Designing an antibody Fv against a Bartonella YdaU family protein

A lone tryptophan, set on a strand, is the most distinctive residue of this site on a YdaU family protein from Bartonella. The rest of the site spans helices, strands and loops, and mixes hydrophobic side chains with charged ones.

Target sequence: MSNGMPWVRFYLYDWISGTNGMTLEQRGAYMTLLVLMYEKKAPLKTDFETLARACNCSQKKFAAIVEYLIKNDKLIQKDDGLWNTRVEKELKEAAFTQEQEGNYDE

Starting Fv: VH: QVQLLESGAELARPGASVKLSCKASGYTSTSIGMQWVRQRPGQGLEWIGAIDFYYGKGRYSQKFKGKATLTADTSSSTASMQLSSLASEDSAVYYCARGAFTPYYWGQGTSVTVSS VL: DIQMTQSPSSLSASLGGKVTITCKANQDIKNQLAWYQHKPGKGPRLLIYYTSILASGISSRFSGSGSGRDYSFSISNLEPEDAATYYCLQGRGYPRTFGGGTKLEIK

Backbone model:
Amino acid sequence: MSNGMPWVRFYLYDWISGTNGMTLEQRGAYMTLLVLMYEKKAPLKTDFETLARACNCSQKKFAAIVEYLIKNDKLIQKDDGLWNTRVEKELKEAAFTQEQEGNYDE
Amino acid sequence: QVQLLESGAELARPGASVKLSCKASGYTSTSIGMQWVRQRPGQGLEWIGAIDFYYGKGRYSQKFKGKATLTADTSSSTASMQLSSLASEDSAVYYCARGAFTPYYWGQGTSVTVSS
Amino acid sequence: DIQMTQSPSSLSASLGGKVTITCKANQDIKNQLAWYQHKPGKGPRLLIYYTSILASGISSRFSGSGSGRDYSFSISNLEPEDAATYYCLQGRGYPRTFGGGTKLEIK
Repeated sequence: MSNGMPWVRFYLYDWISGTNGMTLEQRGAYMTLLVLMYEKKAPLKTDFETLARACNCSQKKFAAIVEYLIKNDKLIQKDDGLWNTRVEKELKEAAFTQEQEGNYDE
Repeated sequence: QVQLLESGAELARPGASVKLSCKASGYTSTSIGMQWVRQRPGQGLEWIGAIDFYYGKGRYSQKFKGKATLTADTSSSTASMQLSSLASEDSAVYYCARGAFTPYYWGQGTSVTVSS
Repeated sequence: DIQMTQSPSSLSASLGGKVTITCKANQDIKNQLAWYQHKPGKGPRLLIYYTSILASGISSRFSGSGSGRDYSFSISNLEPEDAATYYCLQGRGYPRTFGGGTKLEIK
């Protein structure tokens, strides 16, 4: 079964261009949030205590990083949670591809 | 630097409708929405609602459902609020503000006066 | 809806002094609270977000603290330009809700 391996596409030059000017901590938190969104397949609830712990930073630093990421179009808000438009697009494309492969193989 | 340019003052009769606009200039994302707030004379600030530019979904406080209708045009970075069935209690200064969680950037306010 | 009770509704203080304003929520807002300054004829100005983080370009004379339901905002070394109305705004839930405001007069 081709869907047994957890993976997502990672666009190298989009990452390089999109994170230009970020600090190491901003990039680390951004990547961690993206991974959590892919794992959950839904927006992350705005529980900054939990999310800051996942990013290994203080709640105050995490809150400042989130505001930076939103102001710079790396995160959006959906259903009172943190979200990302690339994640949404990739999840929709993955779901569409899986549906087409299932239908075709039958 | 983001600036929010609100439309000009409105004078209206009871029962009429007005449409207020708010244009973002400078670097702005299509993903950050617009929030709307009013202040009636002698009163505090009231949150009306918010609209995001990406999904076009509006959210309203219960008091303003049916009174306010929020729209957004991502190509012009402009959000609009239509106020319908105007009454004297709708006389206020209306502010737009931009930011997902915390409104950072604010307009100067648009005065709406409803009188017979 | 999340309700914010702000106190006092008004206060008067001397130049160089310090004032403290409080906001209490009717439920835990997880530090998602901002403080604004509002002067007549101008849009509100963000001072503090996420309870204690100073907005860009805001003097360290402004400070905030709190957790859970109880939040405080202080201005130290008062200047004439601090005469304004101050509001808290919760960002935890929709609809967003303001406190009732505090009008600060400088003697």

Every structure and outcome here is a computer prediction, and none has been measured. Binder residues carry HC (heavy chain) or LC (light chain), and residues without a prefix belong to the target. Numbering runs sequentially along each chain, with no antibody scheme applied. Each variant is built on the template, meaning the best design so far, and compared with it.

1. HC Y55R replaces a CDR-H2 tyrosine that lies against target I76, K78 and E88 and hydrogen bonds to E88. The predicted call is that binding is sharply down. The variant has no reliable placement on the target, so its contacts cannot be read. Arginine could in principle pair with E88, but it probably covers I76 less well than a ring does, and it brings positive charge near K78. The tyrosine stays.

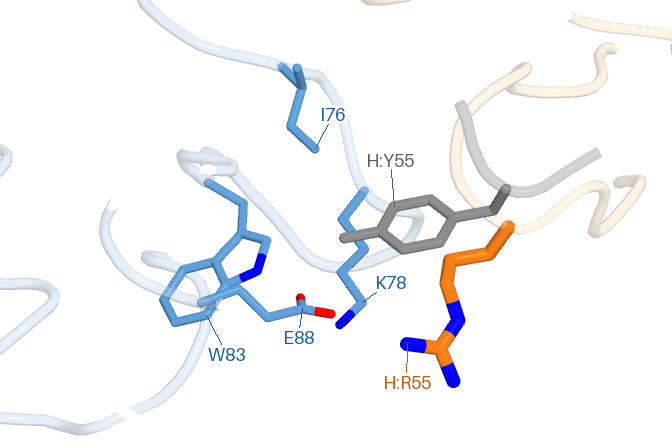
HC Y55R beside target I76, K78, W83 and E88, with the old side chain in gray, the new one in orange and target residues in blue. These views use one predicted model apiece and draw its polar contacts as dashes; the description keeps to bonds found in a majority of the models.

2. HC F101D changes the CDR-H3 phenylalanine that nestles among T46, V66, I70, Q77 and L82. With the template as reference, predicted affinity decreases greatly. The modelled binding mode becomes uncertain. This patch is largely hydrophobic, so aspartate likely gives up the ring's packing while paying to shed water from its charge. The substitution is dropped.

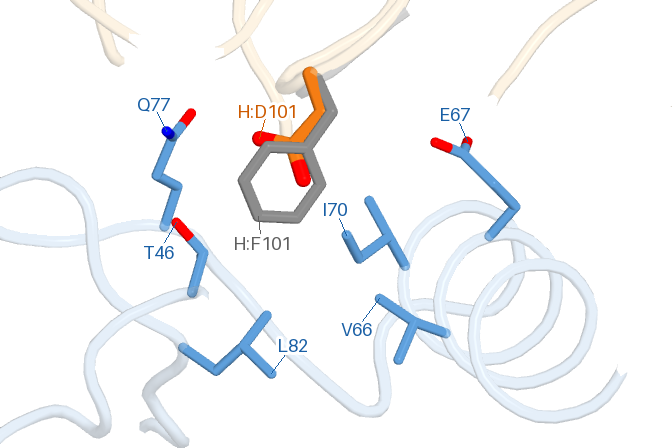
HC F101D, laid onto the earlier design's pose, with target T46, V66, E67, I70, Q77 and L82.

3. LC R92G removes a CDR-L3 side chain that only grazes T46. In this mutant, target binding is predicted to be preserved. Glycine makes no lasting contact, which suggests that the arginine contributes little. The template is unchanged.

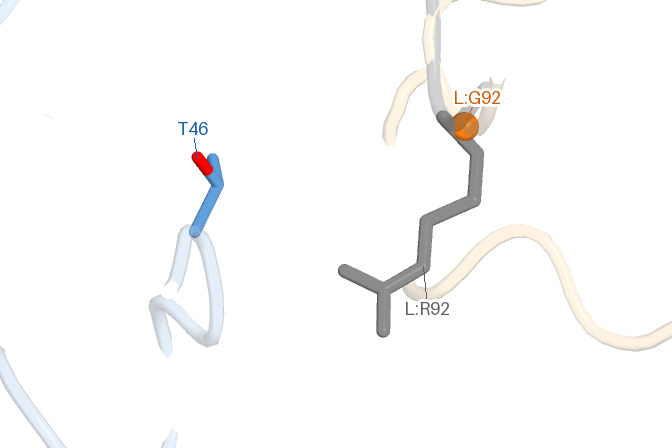
LC R92G beside target T46.

4. HC G33P puts proline in CDR-H1, in place of a glycine with no stable target contact. Under this substitution, computed affinity moves upward. Proline also stays off the target, but nearby HC S31 gains a hydrogen bond and packing with D73. Proline restricts a backbone that glycine leaves flexible, so it may hold the loop in a shape that presents the serine well. This variant becomes the template.

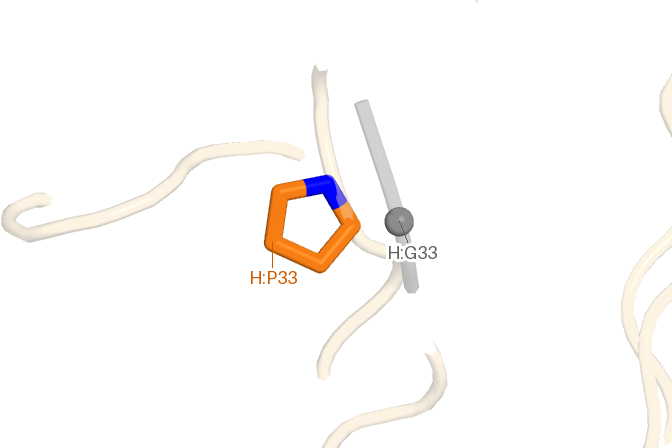
HC G33P, with no target residue close enough to be drawn.

5. HC S31F replaces a CDR-H1 serine that hydrogen bonds to D73 through both backbone and side chain and rests against D73 and I76. With it, the binder is expected to bind far less tightly. No dependable pose emerges. Phenylalanine lacks the hydroxyl, and its rigid ring probably crowds the place where CDR-H1 meets the target loop. The serine is kept.

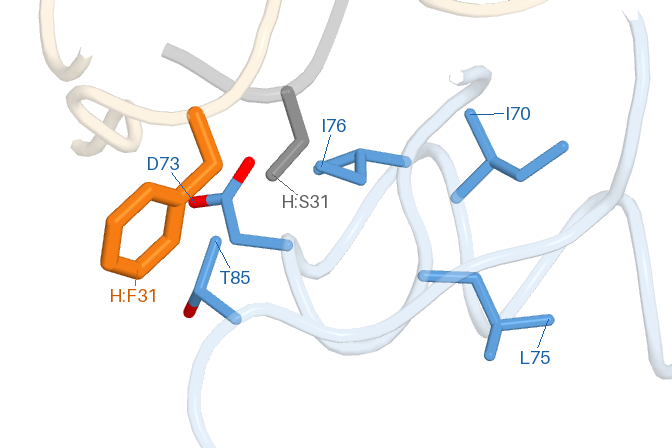
HC S31F with target I70, D73, L75, I76 and T85.

6. LC R92M changes the CDR-L3 arginine, which in the current template hydrogen bonds to the backbone of T46. With methionine in place, predicted binding stays level. The new side chain has no persistent contact, so that bond seems to be worth little, perhaps because water replaces it easily. The substitution is not carried forward.

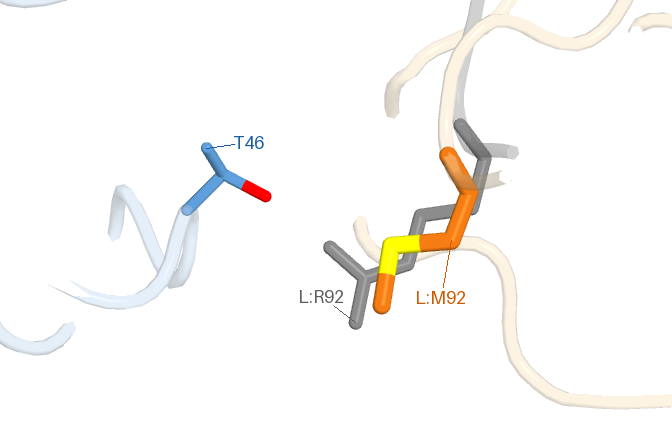
LC R92M beside target T46.

7. LC Q32F swaps a CDR-L1 glutamine that just brushes T46 and F48. The computed call is that binding is up. The ring settles against both residues, while elsewhere HC T30 gains a backbone hydrogen bond to D73 and HC Y104 loses contact with E67. The likely reason is that a broad nonpolar face suits the ring of F48 and the methyl group of T46 better than an amide does. LC Q32F joins HC G33P in the template.

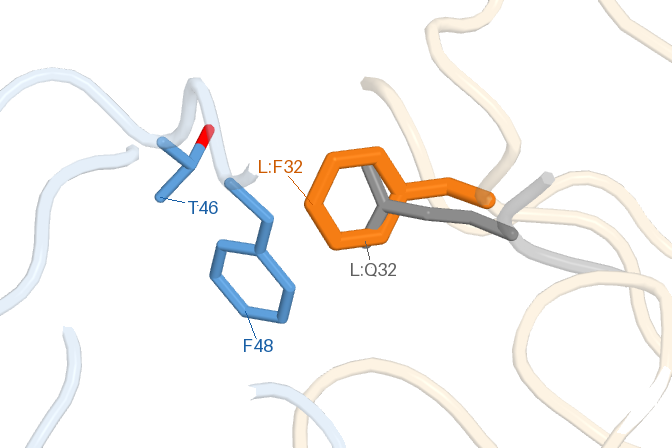
LC Q32F with target T46 and F48.

8. HC A100L + HC F101T + LC Y94F alters both CDR3 loops. In the template, HC A100 touches I70, HC F101 sits among T46, F48, I70, Q77 and L82, and LC Y94 skims Q77 and D80. Relative to that design, modelled affinity decreases steeply. The pose is too uncertain to interpret. Losing the HC F101 ring is a plausible cause, given variant 2, but the other substitutions may share the blame. None is kept.

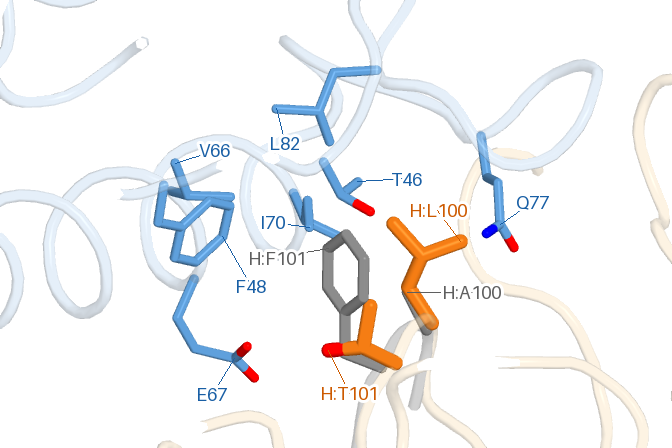
HC A100L + HC F101T with target T46, F48, V66, E67, I70, Q77 and L82.

9. LC F32N exchanges the CDR-L1 ring lying on T46 and F48 for a short amide. For this mutant, predicted target binding is diminished. Asparagine hydrogen bonds to the side chain and backbone of T46 but leaves F48. The heavy chain's contacts shift too: HC T30 and HC S31 lose their backbone bonds to D73, while new contacts form with K71, L75 and D79. Together with variant 7, this suggests that nonpolar packing is worth more here than hydrogen bonding. The phenylalanine stays.

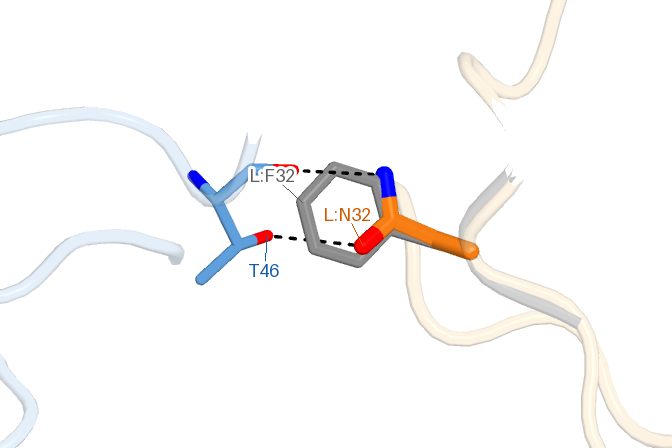
LC F32N beside target T46, with the old binder laid onto the new pose.

10. HC S31K + HC I32L + LC Y94P changes the CDR-H1 serine bonded to D73, its neighbour resting on I70 and K71, and the CDR-L3 tyrosine that skims Q77 and D80. Under this combination, predicted affinity does not move appreciably. Lysine lies along D73, I76 and T85 without the serine's hydrogen bonds, leucine keeps I70, and proline grazes D80. HC Y104 regains E67, and LC I53 picks up A63 and A64. New packing may offset the lost bonds, though the individual effects cannot be separated. The template stands.

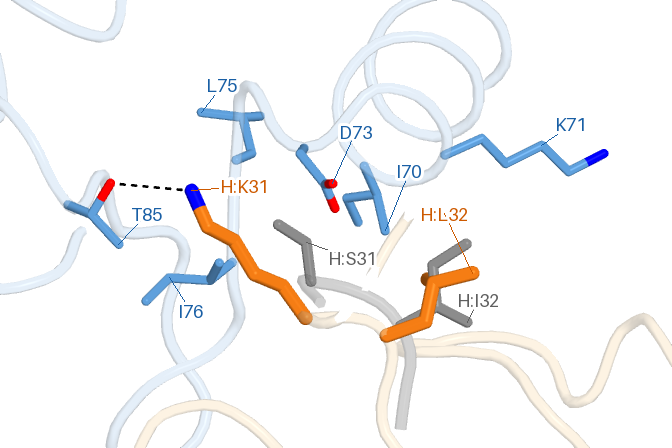
HC S31K + HC I32L with target I70, K71, D73, L75, I76 and T85.

11. HC T30K replaces a CDR-H1 threonine whose backbone hydrogen bonds to D73. With lysine, the binder is expected to bind about as tightly. The backbone bond persists, no salt bridge to D73 appears, and HC S31 gains a bond to the backbone of L75. Because this position binds through its main chain, its side chain probably matters little. The template is unchanged.

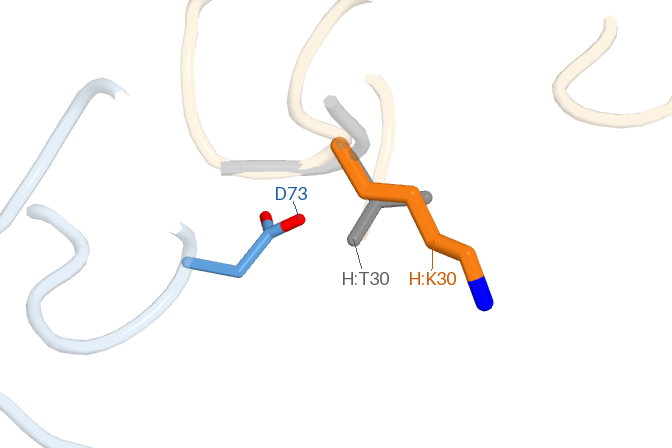
HC T30K beside target D73.

12. HC Y55L puts an aliphatic side chain where the CDR-H2 tyrosine covers I76, K78 and E88 and hydrogen bonds to E88. With leucine in place, predicted binding falls a long way. Only the K78 contact survives at this position, although HC Y104 regains E67. Since both arginine and leucine fare badly, the site appears to need tyrosine's combination of a flat ring and a hydroxyl that reaches E88. The variant is set aside.

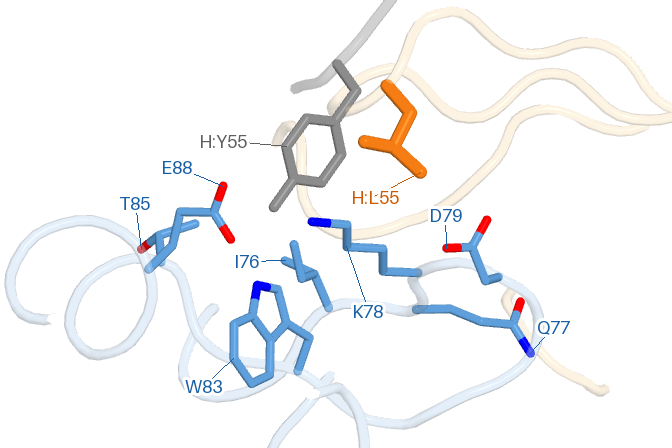
HC Y55L with target I76, Q77, K78, D79, W83, T85 and E88.

13. LC R92S shortens the CDR-L3 arginine, now hydrogen bonded to both the backbone and side chain of T46. The predicted call is that binding is flat. Serine makes no consistent contact. Glycine, methionine and serine all give much the same result, so the arginine's bonds look dispensable. The template stays as it is.

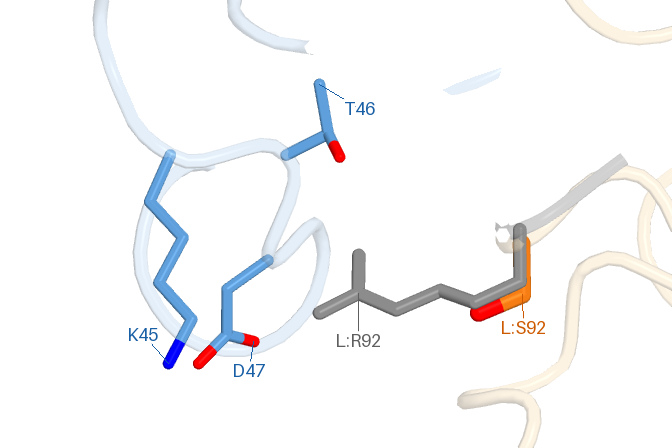
LC R92S with target K45, T46 and D47.

14. HC S31V puts a branched, nonpolar residue in place of the CDR-H1 serine that bonds to D73 and touches I76. Against the template, computed affinity decreases. Valine still contacts D73 and I76, but the hydrogen bonds are gone. Lysine lost them too in variant 10 with no net cost, so that loss may not be the whole explanation. Perhaps a flexible chain adapts where valine and phenylalanine cannot, or lysine's companion substitutions compensated. The serine remains.

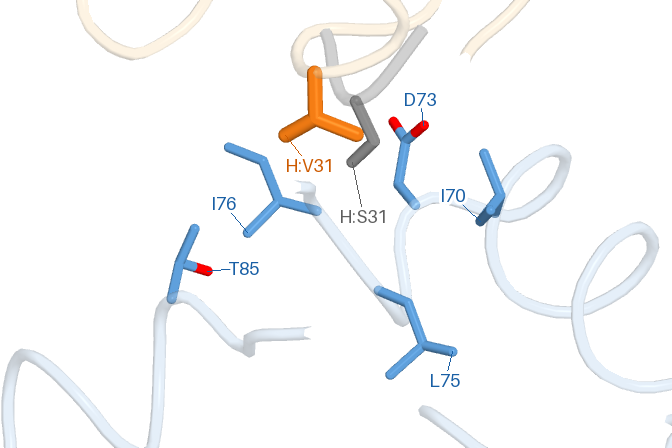
HC S31V with target I70, D73, L75, I76 and T85.

15. HC T30K + HC M34Q + LC A55E changes the threonine whose backbone bonds to D73, along with a CDR-H1 methionine and a CDR-L2 alanine that have no regular target contact. In this mutant, target binding is predicted to be enhanced. HC K30 keeps the backbone bond, and the other two new residues stay off the target. Elsewhere, HC S29 meets K71, HC S31 bonds to the L75 backbone, and the HC A100 backbone bonds to Q77. HC S31 loses its packing against D73, and HC F101 loses I70 and L82. HC T30K alone was neutral, so the gain presumably needs at least one of its partners, acting indirectly. The contacts do not reveal which. All three enter the template.

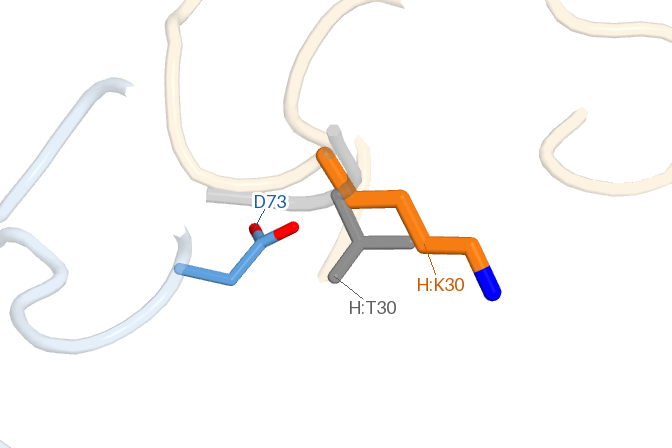
The HC T30K substitution of this variant, beside target D73.

16. HC Y104P replaces a CDR-H3 tyrosine that leans on K71. Under this substitution, modelled affinity moves downward. Proline has no sustained contact, and hydrogen bonds from HC A100 to Q77 and from LC R92 to the T46 side chain disappear. The cost may come from losing the ring, from proline reshaping the loop, or from both. The tyrosine is retained.

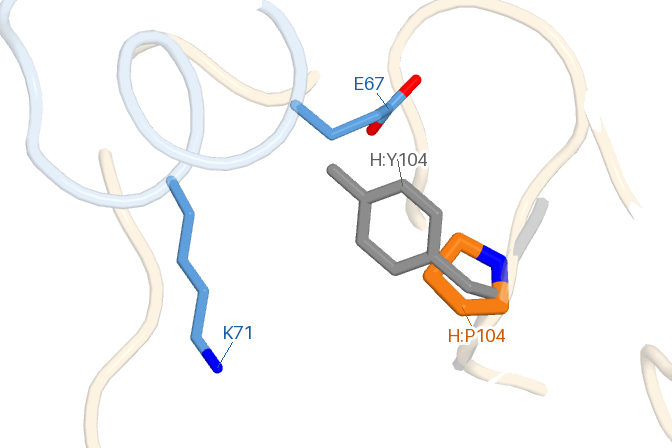
HC Y104P with target E67 and K71.

17. HC I32L + HC G56L + HC G58A changes the CDR-H1 isoleucine touching K71 and two CDR-H2 glycines that do not engage the target. With these, the binder is expected to bind about as tightly as before. HC L32 reaches both I70 and K71, while the new CDR-H2 side chains find no partner. HC F101 recovers I70 and L82, LC I53 gains A64, and HC A100 loses its bond to Q77. These gains and losses may roughly cancel, and the variant is not adopted.

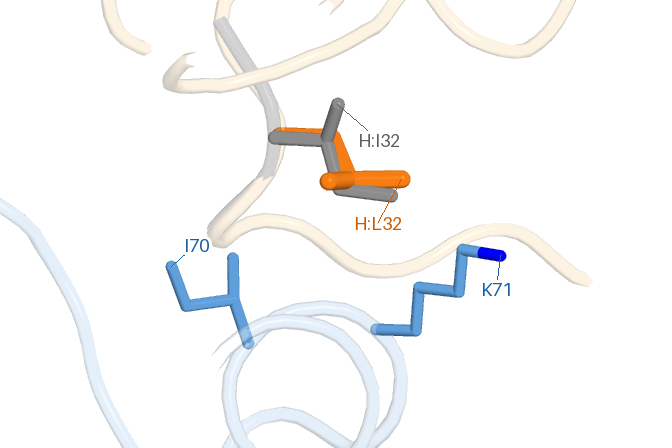
HC I32L with target I70 and K71.

The best design overall is variant 15, which carries HC T30K + HC G33P + HC M34Q + LC Q32F + LC A55E. It is predicted to bind far better than the starting Fv, and its interface is modelled with confidence.

Final Fv: VH: QVQLLESGAELARPGASVKLSCKASGYTSKSIPQQWVRQRPGQGLEWIGAIDFYYGKGRYSQKFKGKATLTADTSSSTASMQLSSLASEDSAVYYCARGAFTPYYWGQGTSVTVSS VL: DIQMTQSPSSLSASLGGKVTITCKANQDIKNFLAWYQHKPGKGPRLLIYYTSILESGISSRFSGSGSGRDYSFSISNLEPEDAATYYCLQGRGYPRTFGGGTKLEIK

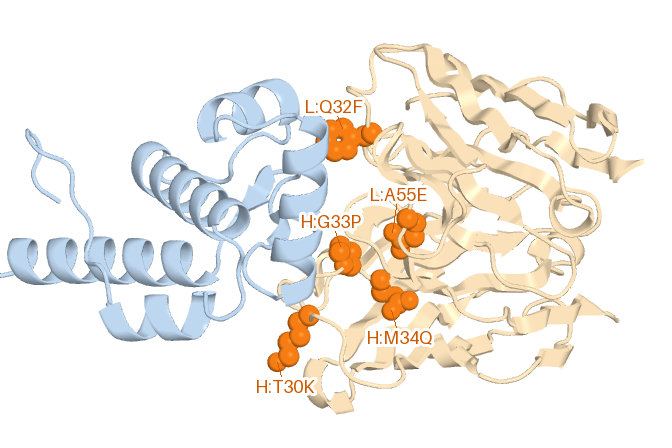
The whole final complex, with the target in pale blue, the binder in pale orange and side chains that differ from the start as orange spheres.

So what does this target want? The predictions favor aromatic rings at the main packing sites: tyrosine at HC 55 across I76, K78 and E88, phenylalanine at HC 101 against T46 and F48, phenylalanine at LC 32 on F48, and tyrosine at HC 104 on K71. HC Y54, LC Y50 and the salt bridge from HC R59 to target D80 also belong to the modelled interface, but no variant tests them.

Around D73, the predictions favor a CDR-H1 that offers backbone and hydroxyl hydrogen bonds, with serine at HC 31 and proline at HC 33, which probably steadies the loop. HC K30, HC Q34 and LC E55 are supported only as a set. LC 92 accepts quite different side chains, and leucine at HC 32 appears tolerated in the combinations tried.

For predicted binding, the things to avoid are trading those interface rings for charged, small polar or aliphatic residues, putting phenylalanine or valine at HC 31, and putting proline at HC 104.